# Nanobody mutations at the surface of dynein light chain 2

The nanobody covers a surface of cytoplasmic dynein light chain 2 made up of several β-strands, the adjoining loops and one side of a helix. The strands offer backbone hydrogen bonds and a largely hydrophobic patch, while the helix presents charged side chains. All structures and binding outcomes here are computed predictions, not measurements.

Target sequence: MSDRKAVIKNADMSEDMQQDAVDCATQAMEKYNIEKDIAAYIKKEFDKKYNPTWHCIVGRNFGSYVTHETKHFIYFYLGQVAILLFKSG

Starting nanobody: DVQLVESGGGLVQPGGSLRLSCVASGFTISKYFMGWVRQAPGKGLEWVSYIFTGFFLLYADSVEGRFAISRDNAKNTLYLQMNRLKPEDTAVYYCAKEYSEDNLVLGSPDFIAGQGTQVTVSS

This is the structural model for those sequences.
Amino acid sequence: MSDRKAVIKNADMSEDMQQDAVDCATQAMEKYNIEKDIAAYIKKEFDKKYNPTWHCIVGRNFGSYVTHETKHFIYFYLGQVAILLFKSG
Amino acid sequence: DVQLVESGGGLVQPGGSLRLSCVASGFTISKYFMGWVRQAPGKGLEWVSYIFTGFFLLYADSVEGRFAISRDNAKNTLYLQMNRLKPEDTAVYYCAKEYSEDNLVLGSPDFIAGQGTQVTVSS
């Protein structure tokens, strides 16, 4: 349906996990219209596949972010939606 | 009962600094995305900064490099250090607690906040 362009801005995870994150976000956006539900879907799918605990931040245009210590993360755009997905434990 | 009490606002000249505080009760701030949102006169809410478990710090473009979010878990208190203040920073600043422990939607009005603290940057 939508031909959203995926742009990975920064990542600390395997290429396979990066592709899974993009695919998962694509599926979430096809299924849900509300960003809250999109974020919840992505987090739940990653908890299932890669073990808890994942956190998902969704926005239209992040300003900036600074991380100190995370286990894995990916920051990417899918269309104009910015997604930051990371594991804290 | 969840309560957030903001303080530290005031009148400052451009280029000045202020440190906002938010004392939380009824929940543990380290379990949630906590942040600061602001509302300038006649404007909608604008997210300013968020922090999660001390790992993530997020800043809006308009404040990056000038503002610093932090917290003291022992005091269950959130802070916003505001430096090089501009007249455009004039707003009521609210401490925000997200409902979700896991997820954050930036720009969403769906959060718990206190009564706010007024920051006025004026000559």

Residues are numbered sequentially along each chain, not by an antibody scheme. At the start, binder D102, L104 and L106 pair with the backbone of target C56 and V58, and binder F33, F52 and F56 gather around target F86. Each mutant is compared with the baseline, the best design up to that point, and every mutation is in the binder.

## N103→V

Following N103→V, the nanobody is predicted to bind more strongly. The asparagine rests against target A39 in the helix and hydrogen-bonds to the backbone of target C56. Valine keeps only the A39 contact, and binder D102 also loses a backbone hydrogen bond to target H55. Valine's nonpolar surface and preference for an extended backbone may outweigh these losses. The mutation is carried forward.

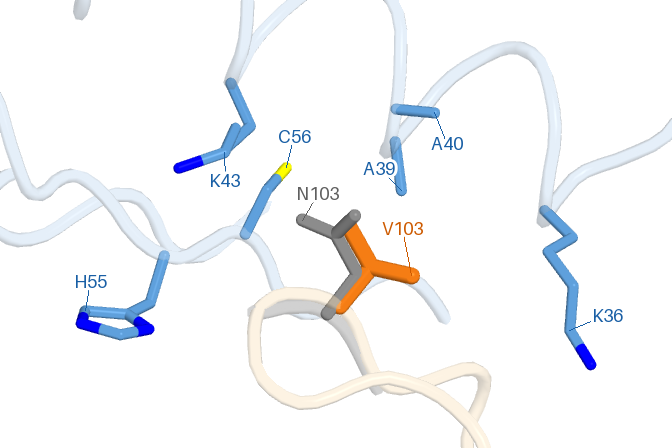
N103→V, with the old side chain in gray, the new one in orange, and target residues including A39, A40 and C56 in blue. Only one of the repeated predictions is pictured each time, with dashes for its possible hydrogen bonds; the discussion ignores those that don't recur across predictions.

## F52→L

For F52→L, the prediction is better binding. Phenylalanine lies against target H55 and F86, whereas leucine lies against target I57 and F86. Binder F33 moves from target F86 to H55, and binder L58 loses contact with target Y65. The smaller side chain may let neighboring residues share this patch more comfortably. L52 joins V103 in the baseline.

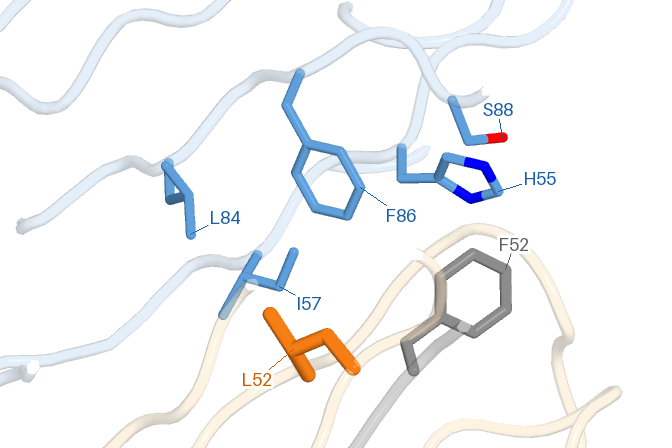
F52→L beside target H55, I57 and F86.

## F33→W

F33→W seems to diminish predicted affinity sharply. Both rings touch target H55 and I57, so the contacts do not explain the loss, although the larger indole may be harder to accommodate. F33 stays.

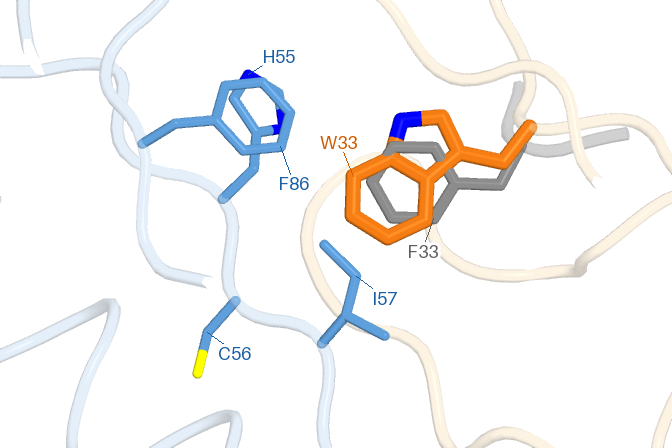
F33→W near target H55, I57 and F86.

## L104→Y

Following L104→Y, modelled binding is much weaker. Like leucine, tyrosine pairs with the backbone of target C56 and V58 and leans on target I57. Binder V103 gains contact with target A40, but binder L106 loses its hold on target I57, suggesting that the ring crowds its neighbor. The baseline keeps leucine.

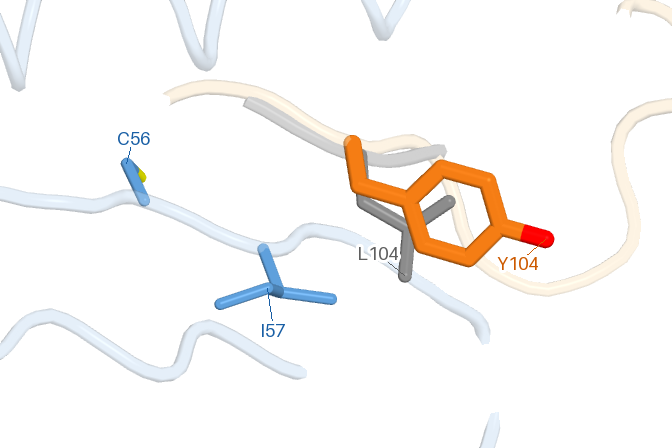
L104→Y beside target C56 and I57.

## V105→L

The computed verdict on V105→L is much worse binding. Either residue sits against E35 and K36 of the target helix, and binder F33 even gains contact with target F86. The contacts leave the result unexplained, though β-branched valine may better support the extended backbone here. V105 is retained.

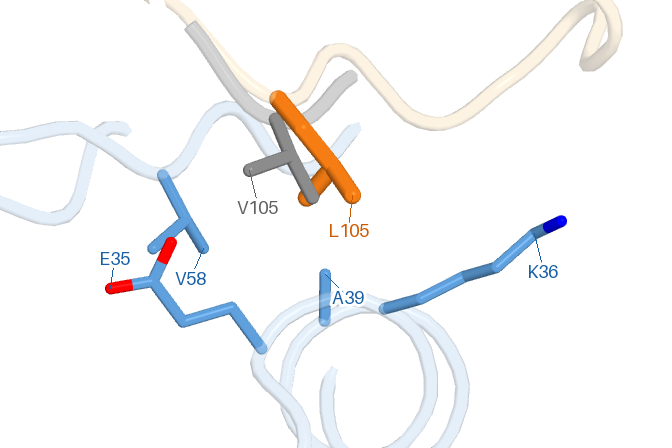
V105→L with target E35, K36, A39 and V58.

## L104→R

L104→R appears to reduce modelled affinity severely. No reliable bound arrangement emerges, so the arginine's contacts cannot be described. A long, charged side chain is plausibly a poor substitute for leucine against hydrophobic target I57. The baseline is unchanged.

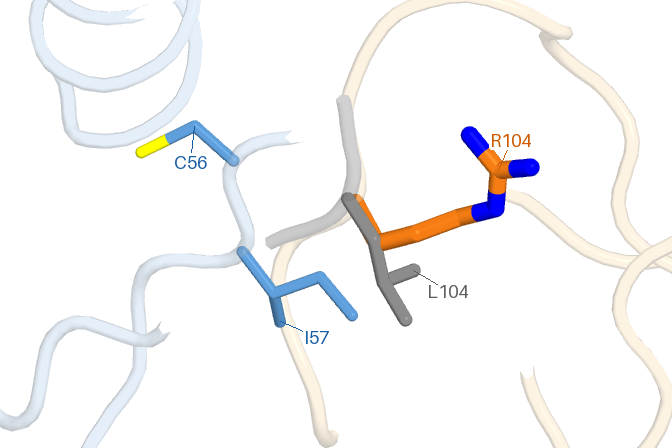
L104→R with target C56 and I57.

## T53→F

Following T53→F, the nanobody is expected to bind more strongly. Threonine only grazes target H55 and F86, while phenylalanine settles against both. Binder F33 loses contact with target I57, and binder D102 loses a hydrogen bond to target H55, but the added packing between rings probably more than compensates. The baseline now carries V103, L52 and F53.

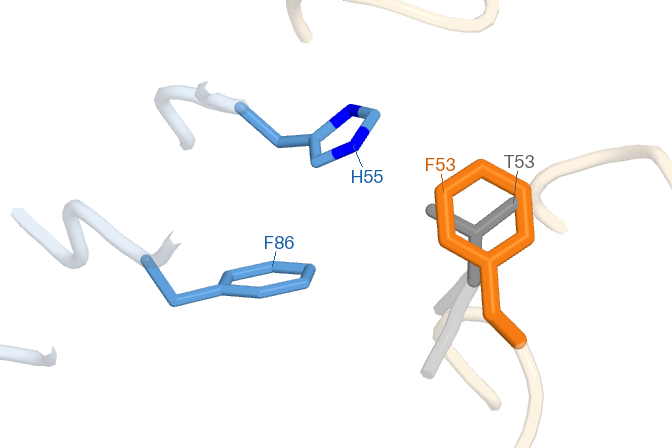
T53→F beside target H55 and F86.

## L104→W

For L104→W, the prediction is far worse binding. Tryptophan preserves the backbone bonds to target C56 and V58 and the contact with target I57. Binder F33, L57 and V103 gain contacts with target I57, H68 and K43, respectively, yet binder L106 separates from target I57. The bulky ring may disturb the local fit in a way that additional contacts cannot repair. The mutation is dropped.

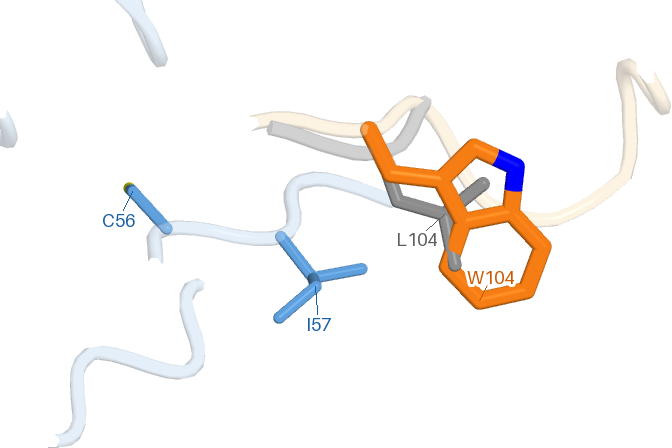
L104→W beside target C56 and I57.

## L104→Y in the presence of F53

On the present baseline, L104→Y again seems to diminish predicted affinity greatly. The backbone pairing and the contact with target I57 persist, binder V103 gains target K43, and binder F33 loses target H55. This time binder L106 stays on target I57, so its displacement cannot be the whole explanation for the poor showing of aromatic residues here. L104 remains.

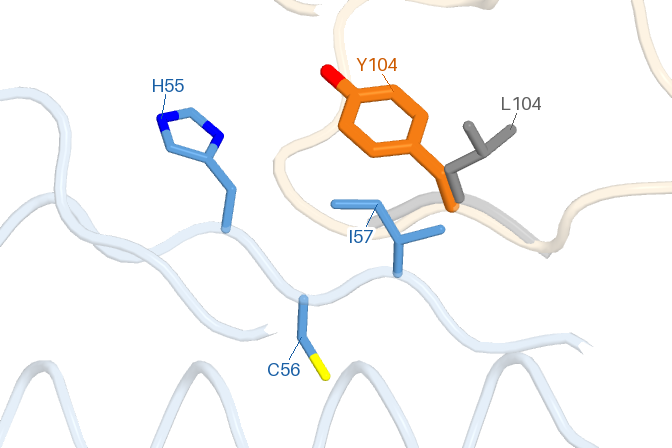
L104→Y with target H55, C56 and I57.

## F56→L

Following F56→L, predicted binding is much weaker. In the baseline, the ring occupies a hydrophobic cluster formed by target V66, F73, L84 and F86. Leucine keeps only F86 from this group and otherwise meets T67 and T70 of the target loop, while binder F55 loses target S88. Leucine is probably too small to fill the site, and F56 is kept.

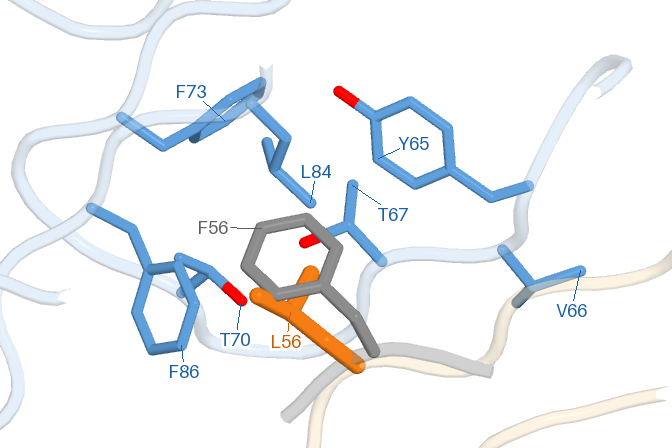
F56→L among target V66, T67, T70, F73, L84 and F86.

## F53→I

The computed call on F53→I is worse binding. Where the ring sits firmly on target H55 and F86, isoleucine merely brushes these residues and target S88. Binder G54 gains a backbone hydrogen bond to target T70, but binder F55 comes away from target F86 and S88. Hydrophobicity alone appears insufficient, and F53 stays.

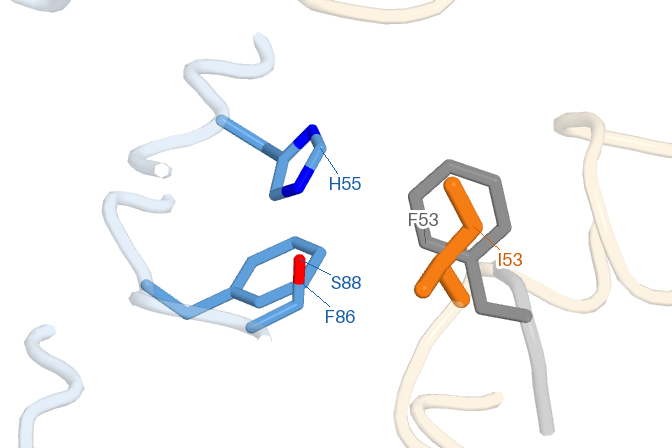
F53→I near target H55, F86 and S88.

## L104→I

L104→I seems to lower computed affinity steeply. Isoleucine retains the bonds to target C56 and V58 and the packing against target I57, while binder F33 gains target F86 and binder V103 gains target K43. Nothing in these contacts accounts for the drop. Because the two residues are isomers, the position is probably sensitive to shape as well as size. Leucine is retained.

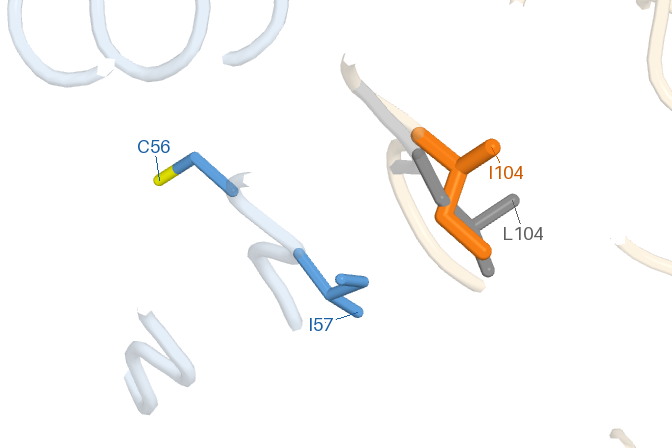
L104→I beside target C56 and I57.

## L52→G

Following L52→G, the nanobody is predicted to bind far more weakly. Leucine's contacts with target I57 and F86 vanish, and glycine makes no lasting contact of its own. Binder F33 picks up both target residues and binder F56 picks up I57, but binder F53 and F55 lose target F86, and F55 also loses target S88. Leucine may therefore both cover the patch and brace the neighboring rings. It stays in the baseline.

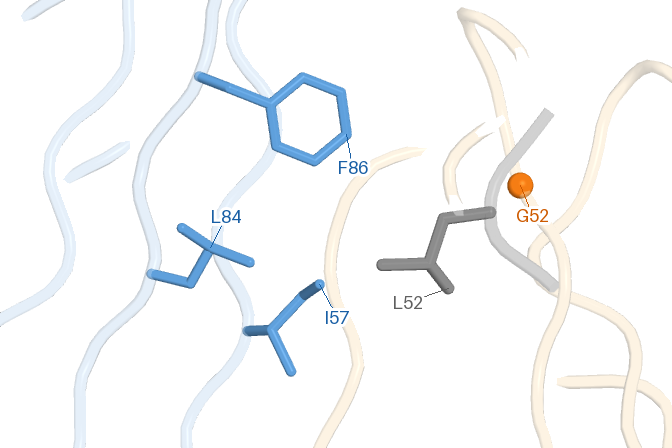
L52→G with target I57, L84 and F86.

## S100→D

For S100→D, the prediction is worse binding. Serine has no persistent contact with the target, and aspartate only just reaches target K36, without forming a salt bridge. Binder F33 regains target I57, and binder D102 regains a hydrogen bond to target H55. The cause of the loss is unclear, though another negative charge near binder E101 and D102 may be unfavorable. S100 is kept.

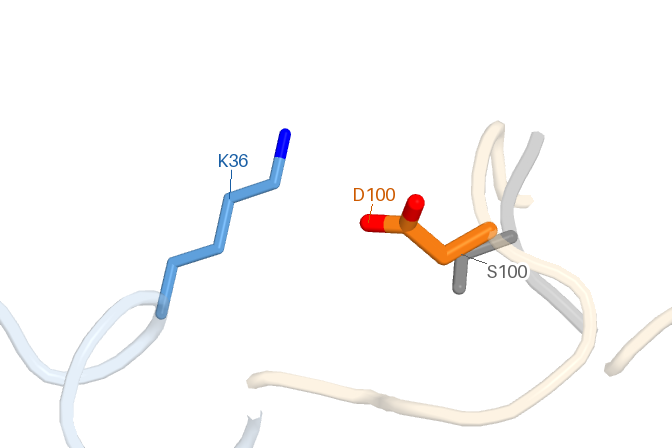
S100→D near target K36.

## F53→P

F53→P appears to diminish modelled affinity. Proline keeps the contact with target H55 but not with F86, and binder F55 loses target F86 and S88. Binder G54 gains a backbone hydrogen bond to target T70, and binder F33 and L58 reach target I57 and Y65, respectively. These gains apparently do not offset the thinner coverage of target F86, and the baseline stands.

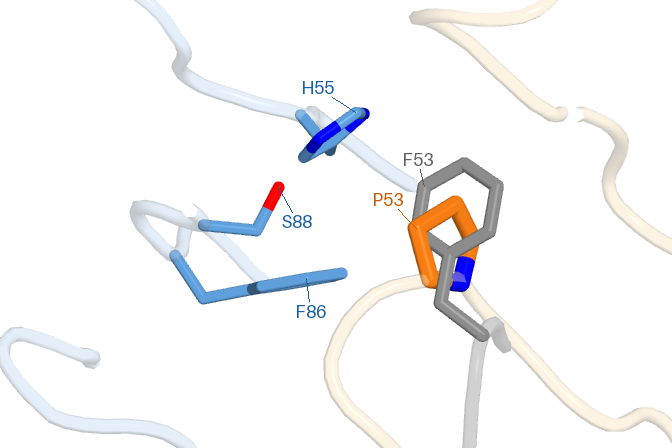
F53→P near target H55, F86 and S88.

## F53→N

Following F53→N, binding is expected to be weaker. The small, polar asparagine gives up target H55 and F86 and finds no stable partner. Binder F33 shifts from target H55 to I57, binder L52 does the reverse, and binder F56 trades target F73 for I57. As with threonine, isoleucine and proline, the likely shortcoming is the lack of an aromatic ring spanning target H55 and F86. F53 remains.

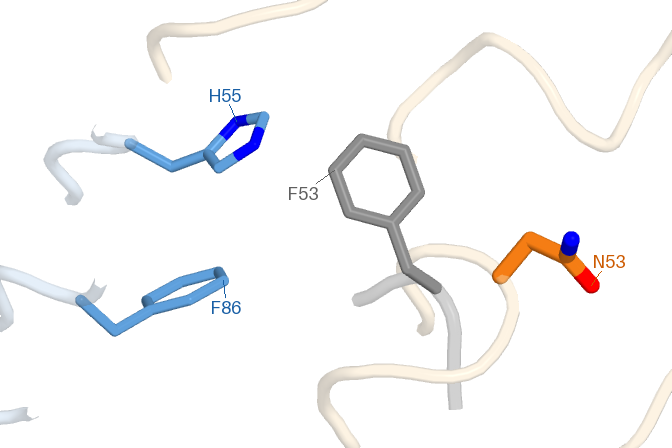
F53→N beside target H55 and F86.

## F52→L, T53→F and N103→V combined

The best design of the series carries these three mutations. Its interface is modelled with confidence, and its predicted binding is far better than that of the starting nanobody.

Final sequence: DVQLVESGGGLVQPGGSLRLSCVASGFTISKYFMGWVRQAPGKGLEWVSYILFGFFLLYADSVEGRFAISRDNAKNTLYLQMNRLKPEDTAVYYCAKEYSEDVLVLGSPDFIAGQGTQVTVSS

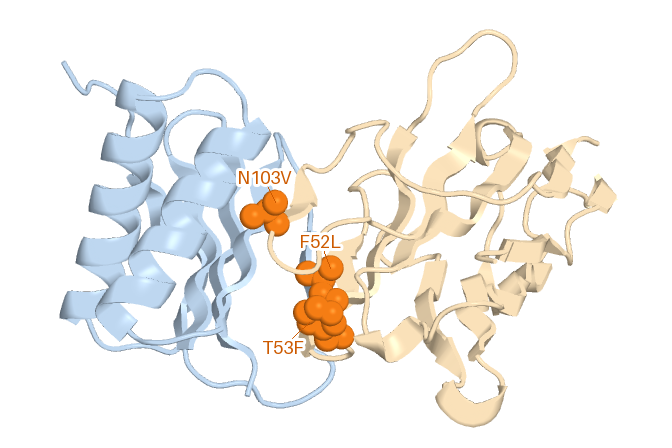
The whole complex, with the target in pale blue, the binder in pale orange, and binder L52, F53 and V103 as orange spheres.

The predictions favor a binder that holds this target with two main segments. In the first, binder residues 102 to 106 pair with the backbone of target C56 and V58. Binder D102 forms a salt bridge with target K43, compact valines at 103 and 105 face the helix, and leucines at 104 and 106 cover target I57. In the second, hydrophobic binder side chains surround target F86: leucine at 52 also reaches target I57, phenylalanine at 53 extends to target H55, and phenylalanine at 56 meets target V66, F73 and L84. Binder F33 and F55 flank this cluster.

The predictions disfavor larger side chains at binder positions 33 and 105, loss of the aromatic rings at 53 and 56, glycine at 52 and aspartate at 100. At 104, every replacement tried is heavily penalized, even isoleucine. They favor hydrophobic side chains matched in shape to each site over added bulk or a greater number of contacts.